Engineer: The target is the helicase BlpT from Enterococcus, possibly just one domain of it.

Target sequence: MSEMKLGIRYLEELQKAFSHRLLQTSDEIKFAESLKDCLKQVKQQEKVDNRYYISFERFYQQASLLIGLSTLQLSDEEKQDWLAFRKWHEEVVKPNLHLYGPVII

Starting minibinder: QKNKIDRKKIIQILQQAAKQLKKIAKKIAKNEDDKERLDSIYDFFDSKAKQLEQVPSNYFEFFLKKYLNFYPLLLKFWENRQ

Analyst: All the structures and changes in binding here are predictions, not measurements.

Engineer: Is the first trial, p.Asp43Glu/p.Phe77Asn, favourable or unfavourable for binding?

Analyst: Unfavourable, as predicted. The binder's longer Glu43 keeps its hydrogen bond to target Tyr60 but switches salt-bridge partner from Arg86 to Lys94, nearing the like-charged Glu90. Binder Phe77 lay against target Leu69 and Ser70; Asn77 hydrogen-bonds to Leu69's backbone but loses Ser70. Either mutation could be responsible.

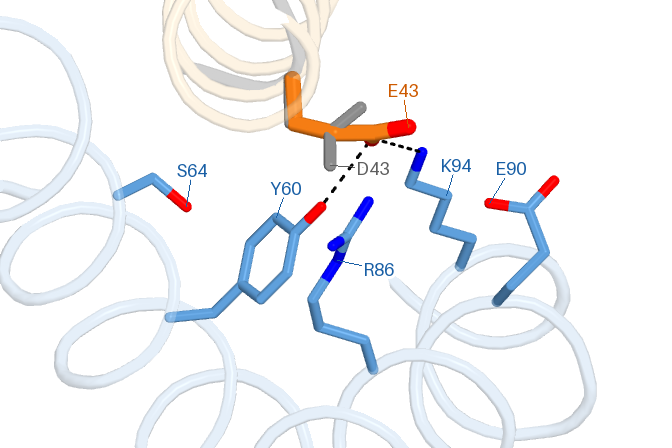
Position 43 in p.Asp43Glu, with the old side chain gray, the new one orange, and target residues including Tyr60, Arg86, Glu90 and Lys94 blue. The close-ups each come from a single predicted structure, whose polar contacts are dashed; some don't hold up in repeat predictions, and the text doesn't count them.

Engineer: How would you categorise p.Phe44Tyr?

Analyst: Affinity-reducing, in the prediction. Binder Phe44, in helix 2, rests against target Gln61 and Leu65. Tyrosine leaves the complex unreliably placed, perhaps because its hydroxyl is awkward to bury there.

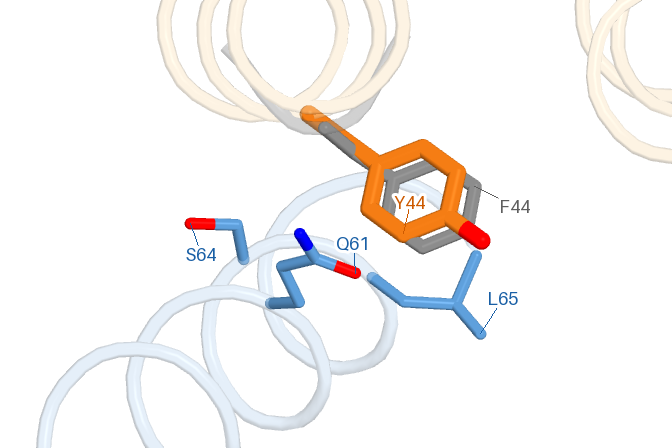
The p.Phe44Tyr site with target Gln61, Ser64 and Leu65.

Engineer: Does p.Arg37Met/p.Tyr59Ser give better affinity than the parent?

Analyst: No, far poorer predicted affinity, with an uncertain binding position. Binder Arg37 hydrogen-bonds to the backbone of target Ile67, Ser70 and Leu72, which methionine's side chain cannot do. Serine also removes the Tyr59 ring that meets target Pro102, so the blame may be shared.

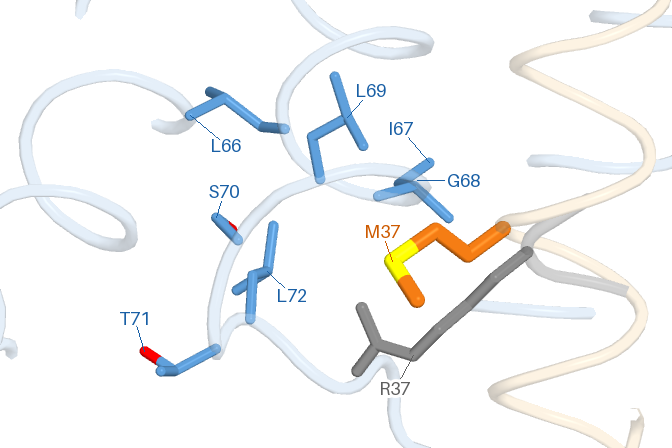
The p.Arg37Met variant laid onto the parent's pose, beside target Ile67, Ser70 and Leu72.

Engineer: Is p.Phe44Trp/p.Phe63Tyr favourable or unfavourable?

Analyst: Strongly unfavourable for predicted binding, and no dependable arrangement emerges. Tryptophan may be too bulky for Phe44's place against target Gln61 and Leu65. Binder Phe63 only grazes target Ile104, but its mutation could also contribute.

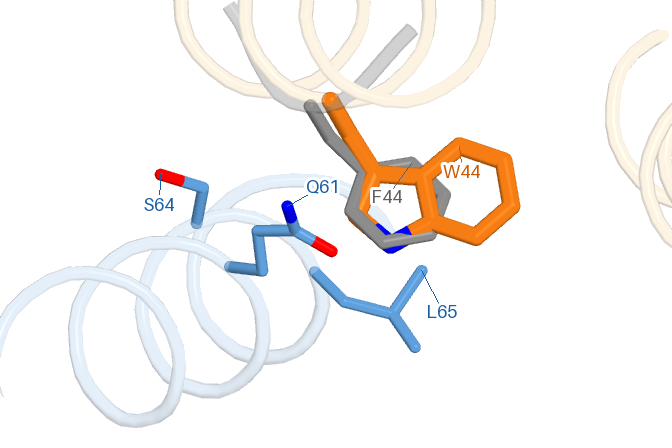
The p.Phe44Trp site with target Gln61, Ser64 and Leu65.

Engineer: Which category fits p.Phe44Asn?

Analyst: Sharply affinity-reducing, by prediction, with the docking left unresolved. A small polar amide probably cannot replace the ring's nonpolar cover over target Leu65.

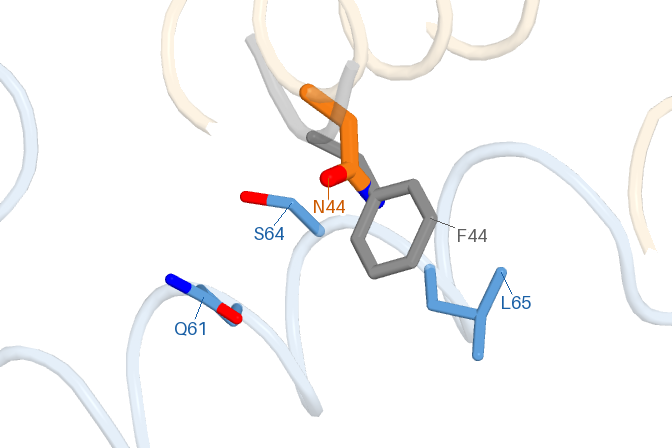
The p.Phe44Asn variant on the parent's pose, with target Gln61, Ser64 and Leu65.

Engineer: Does p.Ile41Leu/p.Phe77Leu improve affinity over the parent?

Analyst: No, computed affinity is far poorer, and the variant has no trustworthy placement. Binder Ile41 sits against target Gly68 and Leu69, and Phe77, from helix 3, also meets Leu69. Both replacements remain hydrophobic, so shape probably matters at one or both positions.

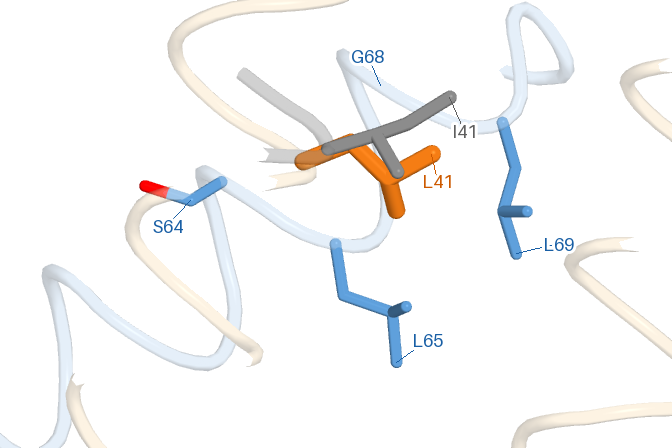
The p.Ile41Leu site with target Leu65, Gly68 and Leu69.

Engineer: Is p.Asp43Glu/p.Tyr59Lys favourable for binding?

Analyst: It is predicted to be unfavourable, with the new contacts uncertain. Lengthening binder Asp43 may disturb its pairing with target Arg86, while lysine puts a flexible, charged chain where a ring met target Pro102. Neither effect is isolated.

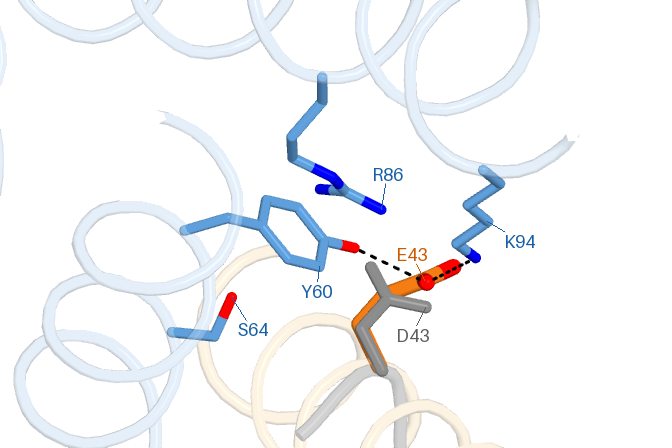
The p.Asp43Glu site with target Tyr60, Arg86 and Lys94.

Engineer: How do you categorise p.Glu36Phe?

Analyst: Strongly affinity-enhancing, in the prediction. Binder Glu36 formed a salt bridge with target Lys79. Phe36 instead nestles among target Ile67, Leu74, Trp82, Leu83 and Lys79. Burying this largely nonpolar patch apparently outweighs losing both that bridge and binder Asp43's hydrogen bond to target Tyr60. This becomes the parent.

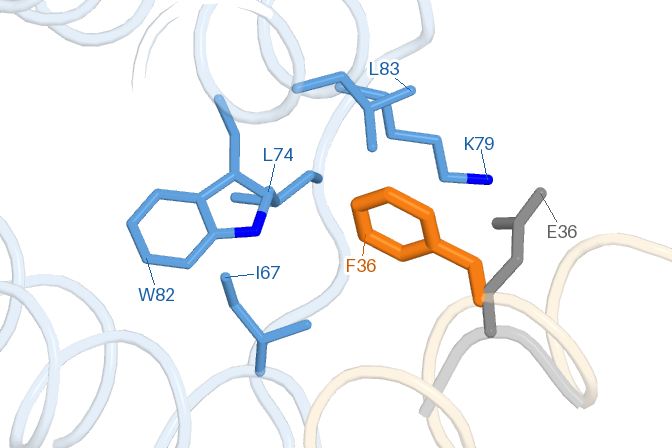
The p.Glu36Phe site with target Ile67, Leu74, Lys79, Trp82 and Leu83.

Engineer: Does p.Arg37Phe/p.Ser40Asn give better affinity than this parent?

Analyst: No, much poorer expected affinity, without a credible docked structure. Like methionine, phenylalanine cannot supply Arg37's hydrogen bonds to the target backbone. Asparagine may also crowd the space where binder Ser40 meets target Ser64 and Ile67.

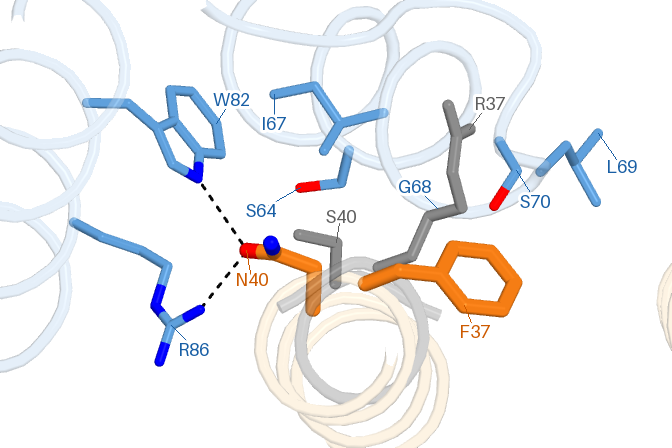
The p.Arg37Phe/p.Ser40Asn sites with target Ser64, Ile67, Gly68 and Ser70.

Engineer: Is p.Asp39Pro/p.Phe44Leu favourable or unfavourable?

Analyst: Very unfavourable, as modelled. Binder Leu44 retains the ring's partners, target Gln61, Ser64 and Leu65, and Pro39 touches target Arg86, which Asp39 only skimmed. However, binder Ser40 loses target Ile67, and Asp46 loses its salt bridge to target Lys94. Proline may distort helix 2, or leucine may fill the space less well.

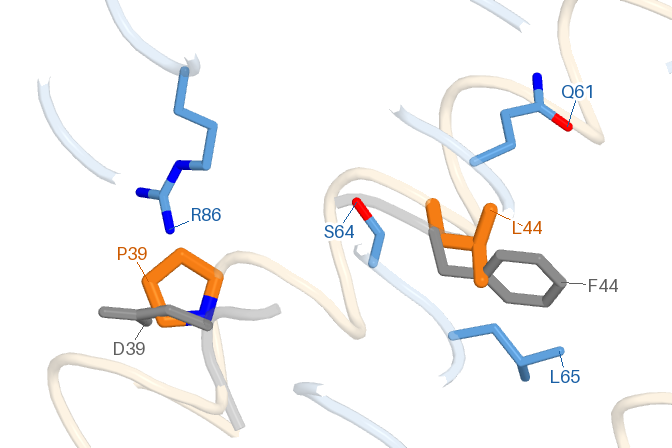
The p.Asp39Pro/p.Phe44Leu sites with target Gln61, Ser64, Leu65 and Arg86.

Engineer: Where does p.Gln51His fall?

Analyst: It is predicted to be affinity-reducing. Both side chains lie against Leu99 in a target loop, so the contacts don't explain the decline.

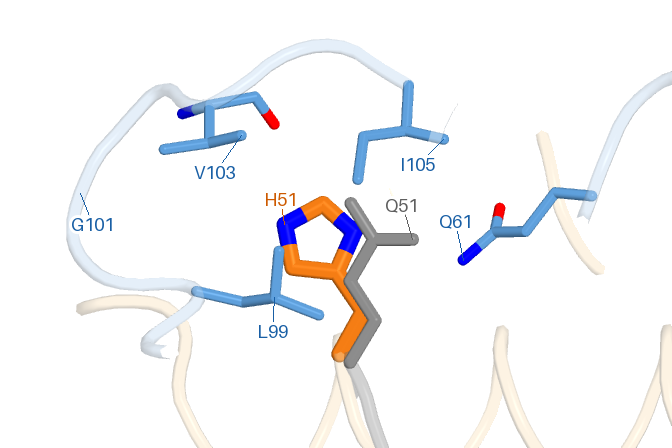
The p.Gln51His site with target Gln61, Leu99 and Ile105.

Engineer: Does p.Gln1Ser improve on the parent's affinity?

Analyst: No, predicted affinity is about equal. Neither residue at the binder's N-terminus makes lasting contact with the target. The parent stays.

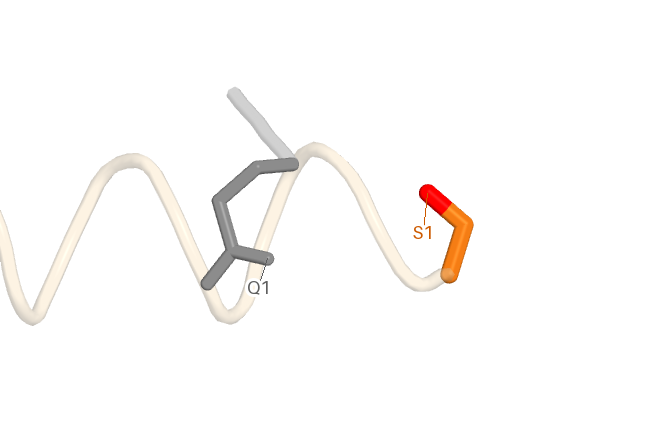
The p.Gln1Ser site, with the old binder laid onto the new pose and no target residue close enough to draw.

Engineer: Is p.Phe44Asp/p.Lys50Ala favourable or unfavourable?

Analyst: Unfavourable in the prediction. Binder Asp44 contacts target Tyr60 and Ser64, with a backbone hydrogen bond to Tyr60, but leaves Gln61 and Leu65. Ala50 removes a positive charge near target Lys94. Binder Asp39 gains a salt bridge to target Arg86, while Ser40 loses target Ser64 and Ile67. The polar gains seemingly cannot repay the lost packing.

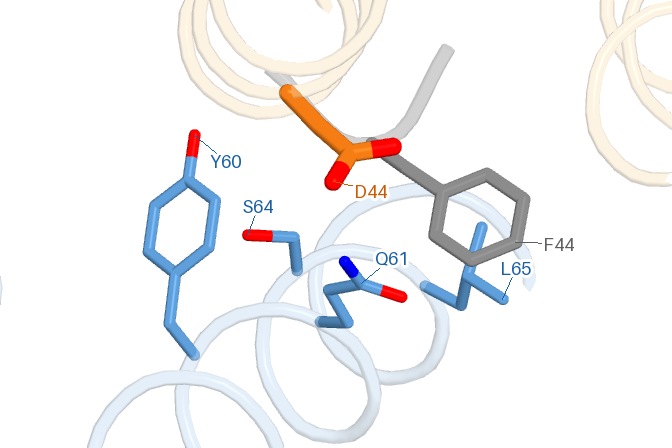
The p.Phe44Asp site with target Tyr60, Gln61, Ser64 and Leu65.

Engineer: How would you classify p.Asp33Pro/p.Asp46Pro?

Analyst: Severely affinity-reducing, by prediction, with no reliable binding geometry. These binder aspartates form salt bridges with target Lys79 and Lys94, respectively. Prolines remove those charges and, lacking a backbone NH, may disrupt helix 2.

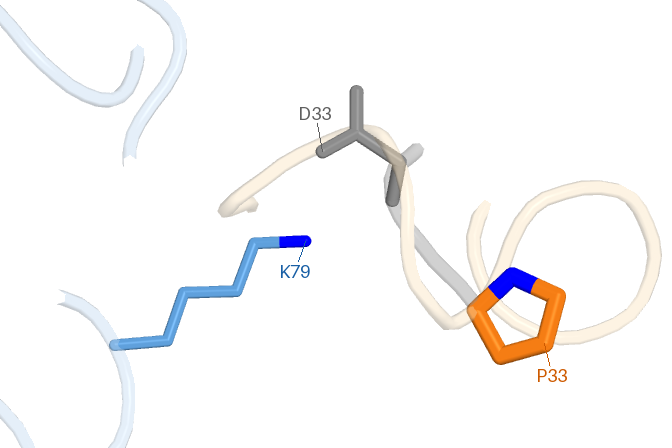
The p.Asp33Pro variant laid onto the parent's pose, near target Lys79.

Engineer: Does p.Asp33Glu/p.Asp43His give better affinity than the parent?

Analyst: Yes, better predicted affinity. Binder Glu33 keeps the salt bridge to target Lys79 and also reaches Gln73. His43 hydrogen-bonds to target Tyr60 and leans against Arg86, whose salt bridge passes from binder position 43 to Asp39. Target Lys94 trades its bridge with binder Asp46 for a hydrogen bond with Ser47. Neither mutation can take sole credit, and both enter the parent.

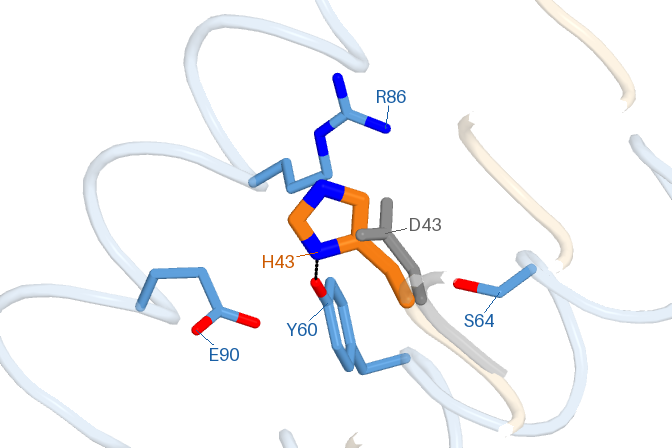
The p.Asp43His site with target Tyr60, Arg86 and Glu90.

Engineer: Is p.Ile41Ser/p.Lys50Arg favourable or unfavourable?

Analyst: Neither; predicted binding looks neutral. Binder Ser41 gives up isoleucine's packing against target Leu65, Gly68 and Leu69 but hydrogen-bonds to Gly68's backbone. Binder Lys50 hardly reached target Glu90, whereas Arg50 lies against Lys94. Gains and losses may cancel, and the parent stays.

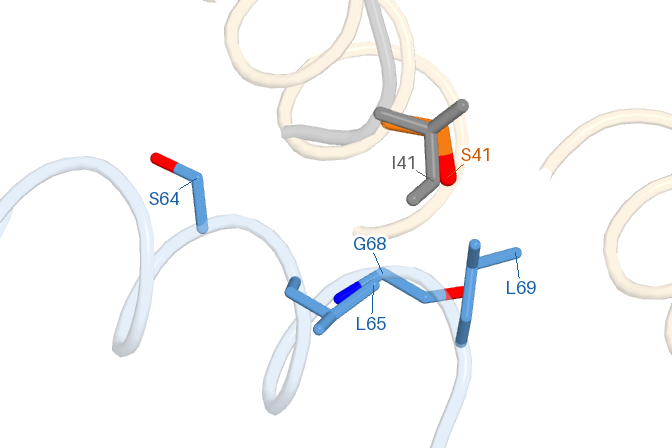
The p.Ile41Ser site with target Leu65, Gly68 and Leu69.

Engineer: How would you categorise p.Lys50Tyr?

Analyst: Affinity-neutral, as computed. Binder Tyr50 replaces a glancing contact with target Glu90 by a hydrogen bond to Leu97's backbone and packing against Leu99. Those additions bring no evident benefit, and the contacts don't show why.

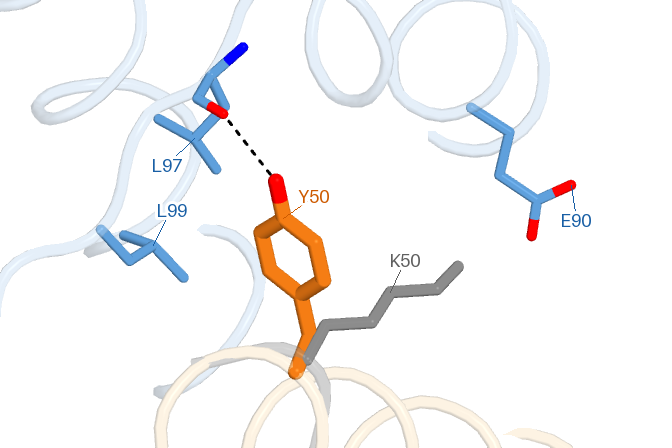
The p.Lys50Tyr site with target Glu90, Leu97 and Leu99.

Engineer: Which design is best overall?

Analyst: The one carrying p.Asp33Glu/p.Glu36Phe/p.Asp43His. It is predicted to bind far better than the start, with a confidently modelled interface.

Final sequence: QKNKIDRKKIIQILQQAAKQLKKIAKKIAKNEEDKFRLDSIYHFFDSKAKQLEQVPSNYFEFFLKKYLNFYPLLLKFWENRQ

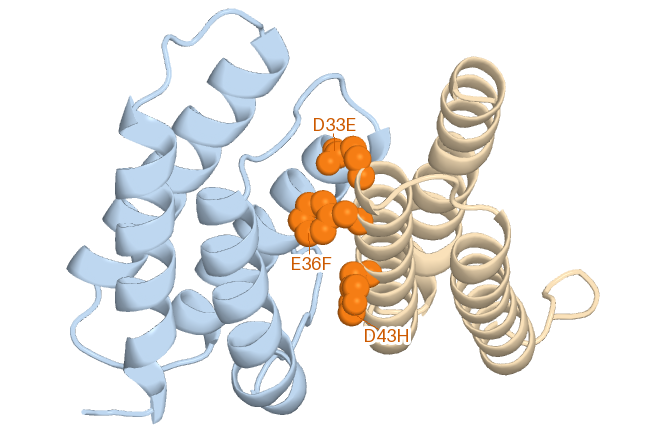
The final complex, with the target pale blue, the binder pale orange and the side chains changed from the start as orange spheres.

Engineer: What does this target want from a binder?

Analyst: The predictions favour an intact helix 2 carrying Phe36 against the target's Ile67, Leu74, Trp82 and Leu83, and Phe44 against its Gln61 and Leu65. Phe36 is the clearest gain, and every variant replacing Phe44 fares worse.

With less certainty, because the mutations came in pairs, they favour Arg37 for hydrogen bonds to the target backbone, small Ser40, and rings at 59 and 77 facing target Pro102 and Leu69. They also prefer Glu33, near target Lys79, together with His43, near target Tyr60 and Arg86.

Binder positions 1 and 50 look tolerant, and 41 accepts serine alongside Arg50. The predictions argue against prolines in helix 2, nonpolar replacements for Arg37, histidine in place of Gln51, and assuming that a similar side chain will fit equally well.